Target, a ParE-like toxin domain-containing protein: MEMRDFSVRQQVSPAVRRRAQQLFSAARTGKKVYRRLKLNGYLKIDVGPFWRILSKDNGHRWWLMDHETYNREIRR

Starting minibinder, 83 residues: SNLAKLAKKAGMSEAGFLKLVKLGVNELIRTKSSNKARKFFMKIIRKYKIPKKVFEYAFDDYMEENYGYEYPEYDDDDYDDDQ

Predicted starting complex, target first:
Amino acid sequence: MEMRDFSVRQQVSPAVRRRAQQLFSAARTGKKVYRRLKLNGYLKIDVGPFWRILSKDNGHRWWLMDHETYNREIRR
Amino acid sequence: SNLAKLAKKAGMSEAGFLKLVKLGVNELIRTKSSNKARKFFMKIIRKYKIPKKVFEYAFDDYMEENYGYEYPEYDDDDYDDDQ
């Protein structure tokens, strides 16, 4: 699994964007930053209580989104 | 720091607004659970009628400024509920 970058399709605070970038940098050094959802096998990364980075394809593509969007996306 | 601007948008004094942000941050640190902390934040938002994004931005800024956005978290929040 290669954790190179993430995409953003909504407005996100600078602090959250910087934290997401830090998490991807940590992943490149071998730190496990994601968890696998029991529901559907998707991968998620928590960015505080309000933001998630989601992959539906086992880590090929990652999307930063708010928690409300994430809740909808994990059901699709 | 955007604290004064965000407090004004929340209709609160800067000191009062900061106290609420700290309560939310402390709940995250105490429970080590993004899910539990988020539910607690929603209670604060409803009680004080704070615009949700205003409070979230204030929290995110506070976490970065004071903790580098680092905190412990439980492993068992992986499936995130659909509440």

The site centers on a target loop, Gly48, Pro49 and Phe50, whose nonpolar surface meets binder helices 2, 3 and 4. Around it lie charged target residues, including Arg18, Asp46, Arg52, Asp66 and Glu68. The binder's acidic, tyrosine-rich tail also reaches the target.

All structures and binding outcomes here are computed predictions, with no measured affinities behind them. Each round mutates the parent sequence, the best design so far, and only an improvement is carried forward.

## Round 1: Position 64

Problem: Binder Glu64, in helix 4, touches target Ala15 and forms a salt bridge with target Arg18. Is glutamate 64 to lysine bad news for binding?

Solution: Yes, predicted binding suffers. Lysine still touches Ala15 but loses the bridge, and putting a positive charge near arginine is the likely cost.

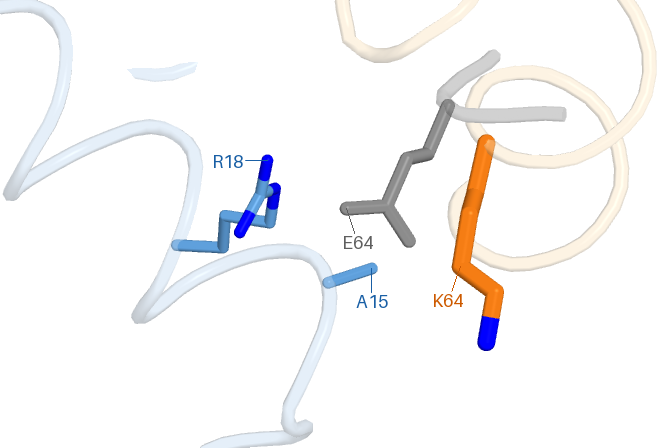
Glutamate 64 to lysine near target Ala15 and Arg18, with the old side chain gray, the new one orange and target residues blue. Dashes in these pictures mark polar contacts in a single prediction; the text counts only contacts that most of the models share.

## Round 2: Positions 28 and 34

Problem: Binder Leu28, in helix 2, rests on target Pro49, while Ser34, in helix 3, grazes target Asp46, Gly48, Pro49 and Arg52. Would leucine 28 to arginine plus serine 34 to alanine make the binder better?

Solution: Probably not; it looks worse in the model. The binder shifts, with Ala34 against target Asp46 and Arg28 just brushing target Gly48. Losing leucine's nonpolar contact may matter, but the mutations cannot be separated.

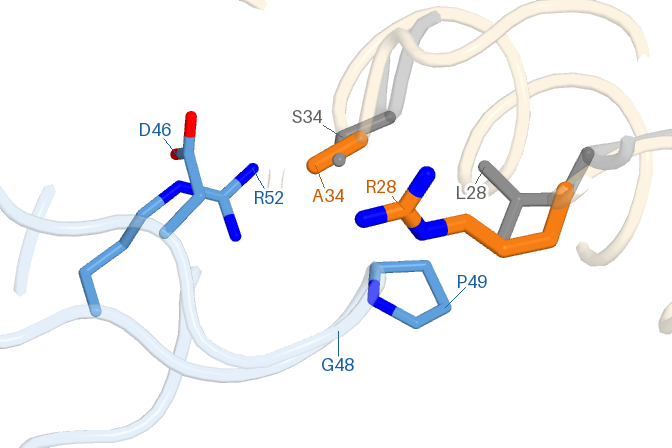
Serine 34 to alanine and leucine 28 to arginine, with target Asp46, Gly48, Pro49 and Arg52.

## Round 3: Position 80

Problem: Asp80, in the binder's tail, pairs with target Lys44 and Arg52 but sits near target Asp46. Does aspartate 80 to threonine tighten or loosen the complex?

Solution: Neither; modelled binding is about the same. Threonine makes no lasting contact, so perhaps relief from repulsion offsets the lost salt bridges.

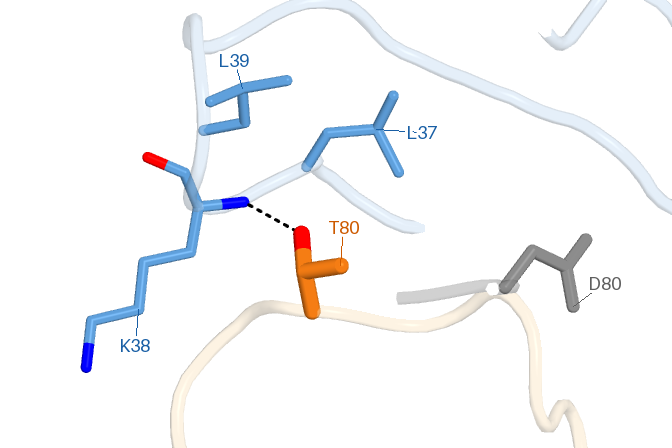
Aspartate 80 to threonine near target Leu37, Lys38 and Leu39, with the old binder laid onto the new pose.

## Round 4: Position 34

Problem: Binder Ser34 only skims the target's central loop. Could serine 34 to tyrosine boost affinity?

Solution: No, predicted binding stays roughly level. The ring lies against target Asp46, Gly48 and Pro49, but binder Asp80 loses its bridge to target Arg52, possibly cancelling the gain.

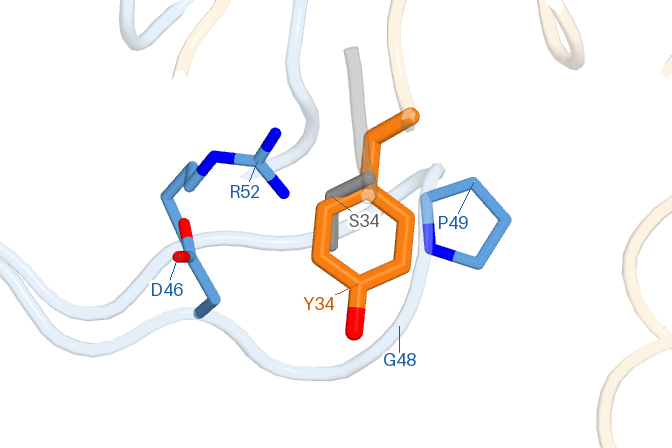
Serine 34 to tyrosine, with target Asp46, Gly48, Pro49 and Arg52.

## Round 5: Position 52

Problem: Binder Lys52, in helix 4, forms a salt bridge with target Glu68. Is lysine 52 to histidine bad news?

Solution: Yes, computed binding drops. Histidine finds no steady partner, probably because it is shorter and mostly uncharged.

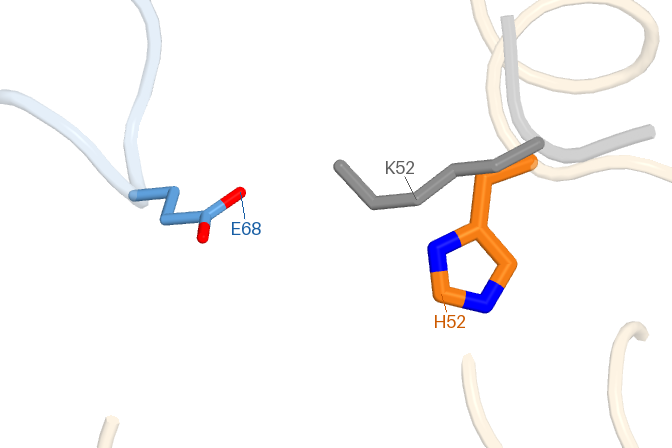
Lysine 52 to histidine, with target Glu68.

## Round 6: Positions 70 and 81

Problem: In the binder's tail, Glu70 brushes target Arg19 and Asp81 brushes target Asn71. Would glutamate 70 to leucine plus aspartate 81 to glutamate improve the binder?

Solution: Probably not; the prediction is worse. Neither new residue holds onto the target, and binder Leu28 and Asp60 lose their links to target Pro49 and Trp51, respectively. The local contacts offer no clear explanation.

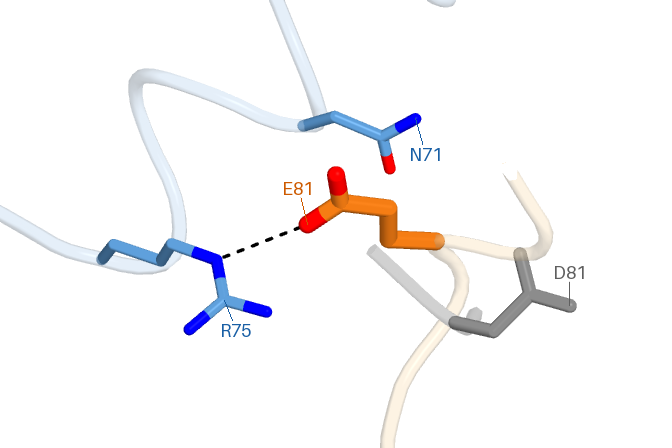
Aspartate 81 to glutamate, with target Asn71 and Arg75.

## Round 7: Positions 41 and 69

Problem: Binder Phe41, in helix 3, leans on target Pro49 and Phe50. Tyr69, in the tail, touches target Arg19, Val47 and Gly48. Does phenylalanine 41 to tyrosine plus tyrosine 69 to arginine tighten or loosen the complex?

Solution: It loosens the modelled complex. The binder cannot be placed reliably, so contacts cannot tell us which mutation is responsible.

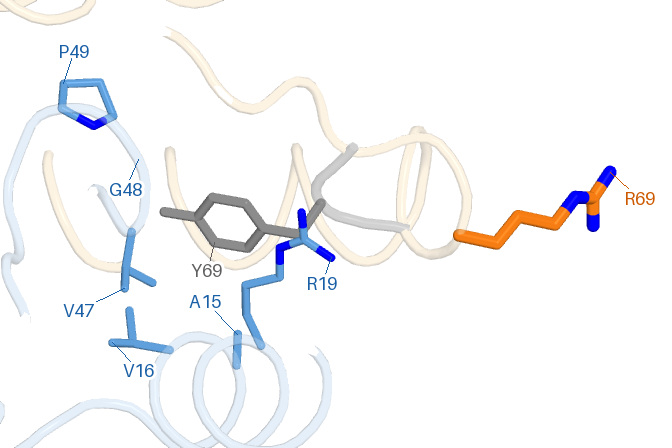
Tyrosine 69 to arginine, laid onto the earlier pose near target Arg19, Val47 and Gly48.

## Round 8: Position 41

Problem: Binder Phe41 offers a nonpolar face to target Pro49 and Phe50. Could phenylalanine 41 to arginine boost affinity?

Solution: No, it is predicted to reduce binding. Arginine keeps only the Phe50 contact, the binder shifts, and its Arg38 leaves target His67. A long, charged side chain probably fits this greasy patch poorly.

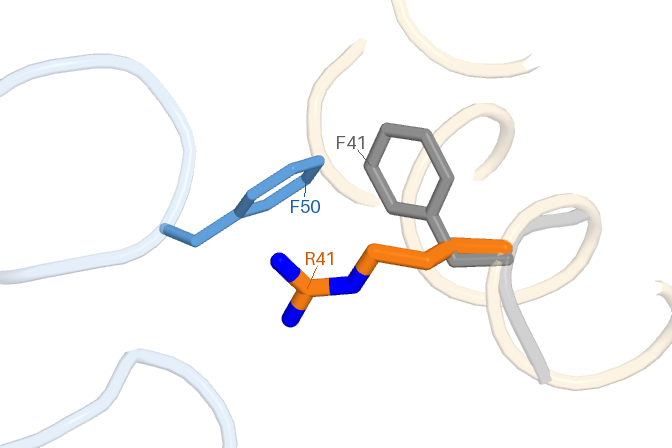
Phenylalanine 41 to arginine near target Phe50, with the old binder laid onto the new pose.

## Round 9: Position 34

Problem: Binder Ser34 lies just within reach of target Asp46 and Arg52. Is serine 34 to aspartate bad news?

Solution: No, the prediction is about neutral. Aspartate touches target Pro49 and bridges to Arg52, but it sits near the like-charged Asp46, and binder Asp80 loses its own Arg52 bridge. These effects may balance.

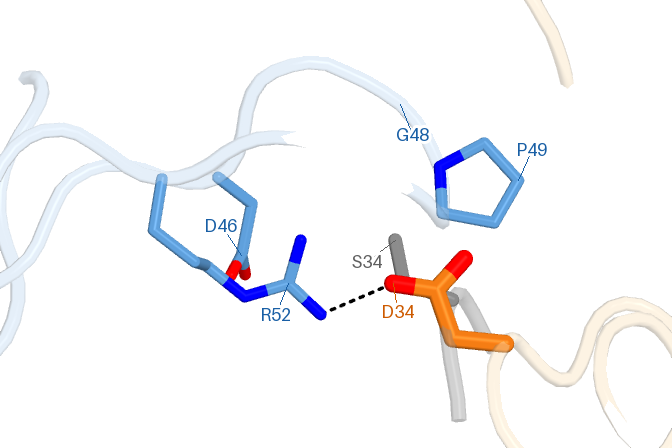
Serine 34 to aspartate, with target Asp46, Gly48, Pro49 and Arg52.

## Round 10: Position 56

Problem: Binder Glu56, in helix 4, rests on target Phe50, close to the negative target Glu68. Would glutamate 56 to leucine make the binder better?

Solution: Probably, yes: predicted binding improves, and this becomes the parent sequence. Leucine keeps the Phe50 contact, while binder Arg38 gains a hydrogen bond to the target's Pro49 backbone and binder Asp60 gains one to target Ser13. These bonds and reduced repulsion may help, at least with the present neighbors.

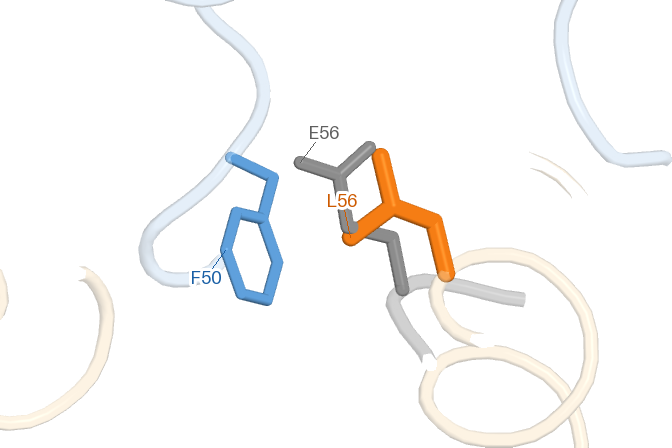
Glutamate 56 to leucine, with target Phe50.

## Round 11: Positions 57 and 71

Problem: Binder Tyr57, in helix 4, sits against target Ser13. Tyr71, in the tail, hydrogen bonds to the backbone of target Gly48. Does tyrosine 57 to leucine plus tyrosine 71 to serine tighten or loosen the complex?

Solution: It loosens the modelled complex greatly, leaving no trustworthy arrangement to inspect. Losing either ring could contribute.

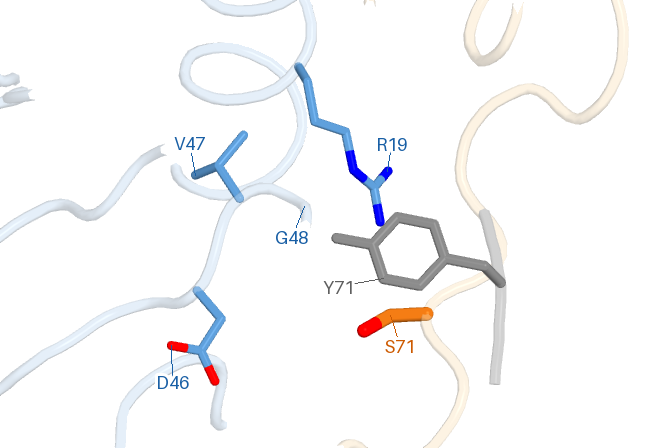
Tyrosine 71 to serine, laid onto the earlier pose near target Arg19, Asp46, Val47 and Gly48.

## Round 12: Position 57

Problem: Binder Tyr57 contacts target Ser13. Could tyrosine 57 to asparagine boost affinity?

Solution: No, predicted binding falls sharply. Asparagine makes no stable contact, suggesting it is too small to replace the ring.

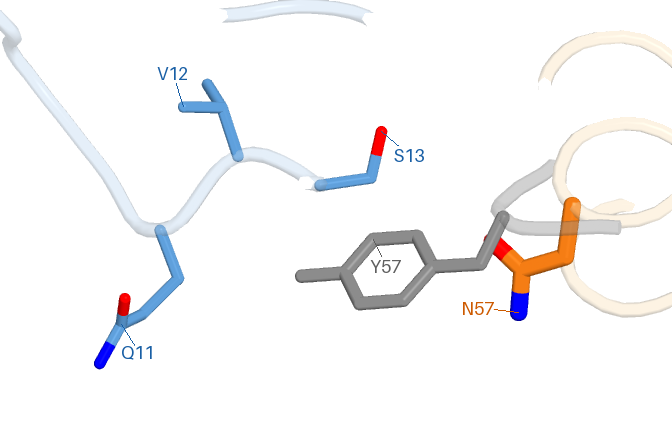
Tyrosine 57 to asparagine, with target Gln11, Val12 and Ser13.

## Round 13: Positions 28 and 41

Problem: Binder Leu28 meets target Pro49, and binder Phe41 meets target Phe50. Is leucine 28 to phenylalanine plus phenylalanine 41 to tyrosine bad news?

Solution: Yes, binding suffers in the model. Both positions keep their partners, but binder Arg38 comes away from Pro49 and Phe50. The added bulk may crowd it out.

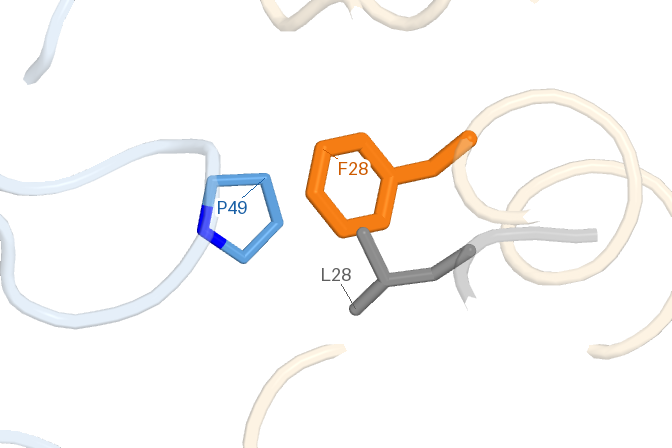
Leucine 28 to phenylalanine, with target Pro49.

## Round 14: Position 69

Problem: Binder Tyr69 now touches target Val16, Arg19 and Gly48. Would tyrosine 69 to glutamine improve the binder?

Solution: Probably not; predicted binding looks about the same. Glutamine has no steady contact, but the binder shifts and its Tyr71 and Glu73 engage target Arg19, which may compensate.

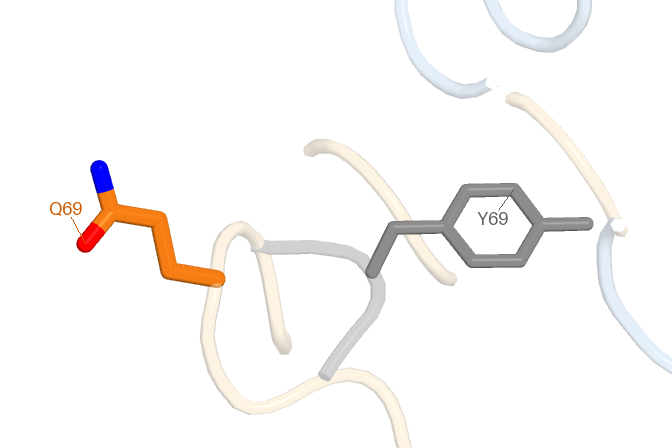
Tyrosine 69 to glutamine, with the old binder laid onto the new pose and no target residue close enough to draw.

## Round 15: Position 57

Problem: The ring of binder Tyr57 lies against target Ser13. Does tyrosine 57 to aspartate tighten or loosen the complex?

Solution: The computed complex is far looser. Aspartate hardly reaches Ser13, the binder moves, and its Lys52 and Phe59 lose target Glu68 and Phe50, respectively. As with asparagine, a short polar side chain seems unable to do the ring's job.

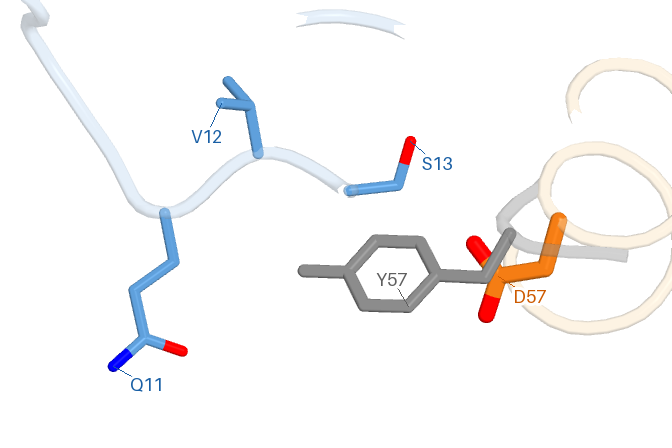
Tyrosine 57 to aspartate, with target Gln11, Val12 and Ser13.

## Round 16: Positions 34 and 41

Problem: Binder Ser34 now rests on target Pro49, and binder Phe41 on target Phe50. Could serine 34 to asparagine plus phenylalanine 41 to alanine boost affinity?

Solution: Yes, predicted binding rises, and both join Leu56 in the parent sequence. Asparagine hydrogen bonds to target Asp46 and nestles against target Gly48 and Pro49. Alanine still reaches Phe50, and binder Ala37 now meets Pro49. A neutral hydrogen bond donor and less bulk may seat helix 3 better, though neither mutation is tested alone.

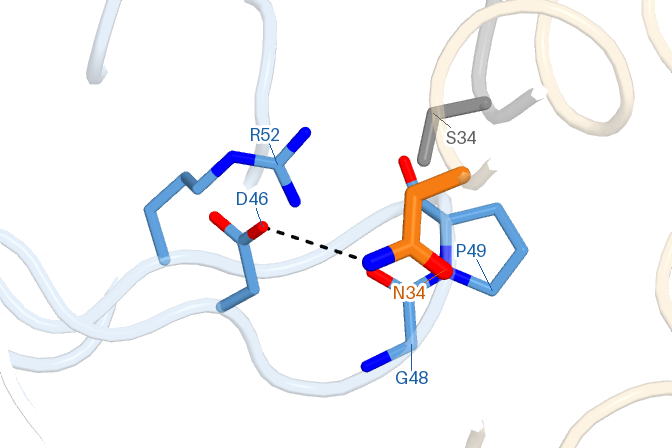
Serine 34 to asparagine, with target Asp46, Gly48, Pro49 and Arg52.

## Round 17: Position 56

Problem: Binder Leu56 lies against target Phe50. Is leucine 56 to glutamate, restoring the starting residue, bad news?

Solution: No, good news: predicted binding rises, and the mutation is kept. Glutamate touches Phe50 and again sits near target Glu68, so the contacts do not explain the gain. Set beside round 10, this suggests that the preference here depends on binder positions 34 and 41.

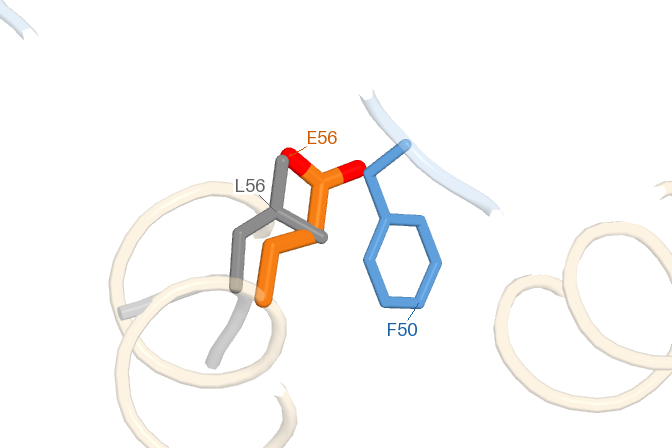
Leucine 56 to glutamate, with target Phe50.

## What this target wants

The best design overall: SNLAKLAKKAGMSEAGFLKLVKLGVNELIRTKSNNKARKFAMKIIRKYKIPKKVFEYAFDDYMEENYGYEYPEYDDDDYDDDQ

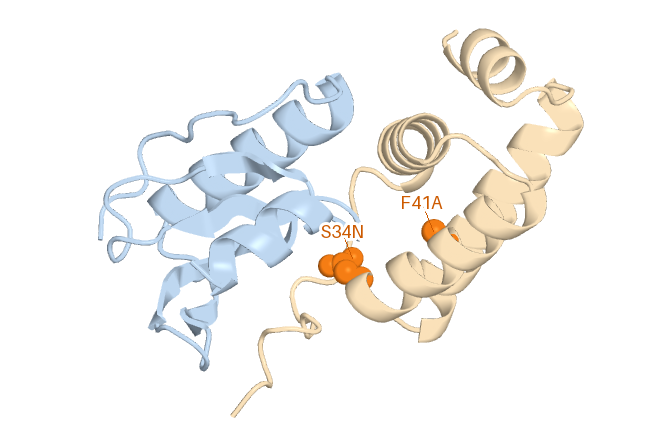
The final complex, target pale blue and binder pale orange, with side chains that differ from the start as orange spheres.

This design differs from the start only by serine 34 to asparagine and phenylalanine 41 to alanine, yet is predicted to bind far better.

The predictions favor covering target Pro49 and Phe50 without crowding them. Binder Leu28, Arg38 and Phe59 do this alongside the pairing of a small Ala41 with Asn34, which hydrogen bonds to target Asp46. Variants with arginine or a larger ring at binder position 28 or 41 fare worse.

In helix 4, they favor a tyrosine ring at 57 against target Ser13, a positive Lys52 facing target Glu68, and a negative Glu64 facing target Arg18. Short polar residues at 57 are the clearest thing to avoid, followed by breaking those salt bridges. Position 56 touches target Phe50 as either leucine or glutamate, with glutamate preferred alongside Asn34 and Ala41.

The binder's tail tolerates glutamine at 69 or threonine at 80, but no tail mutation improves predicted binding. Its Tyr71, which lies against the target's central loop, is safest left in place.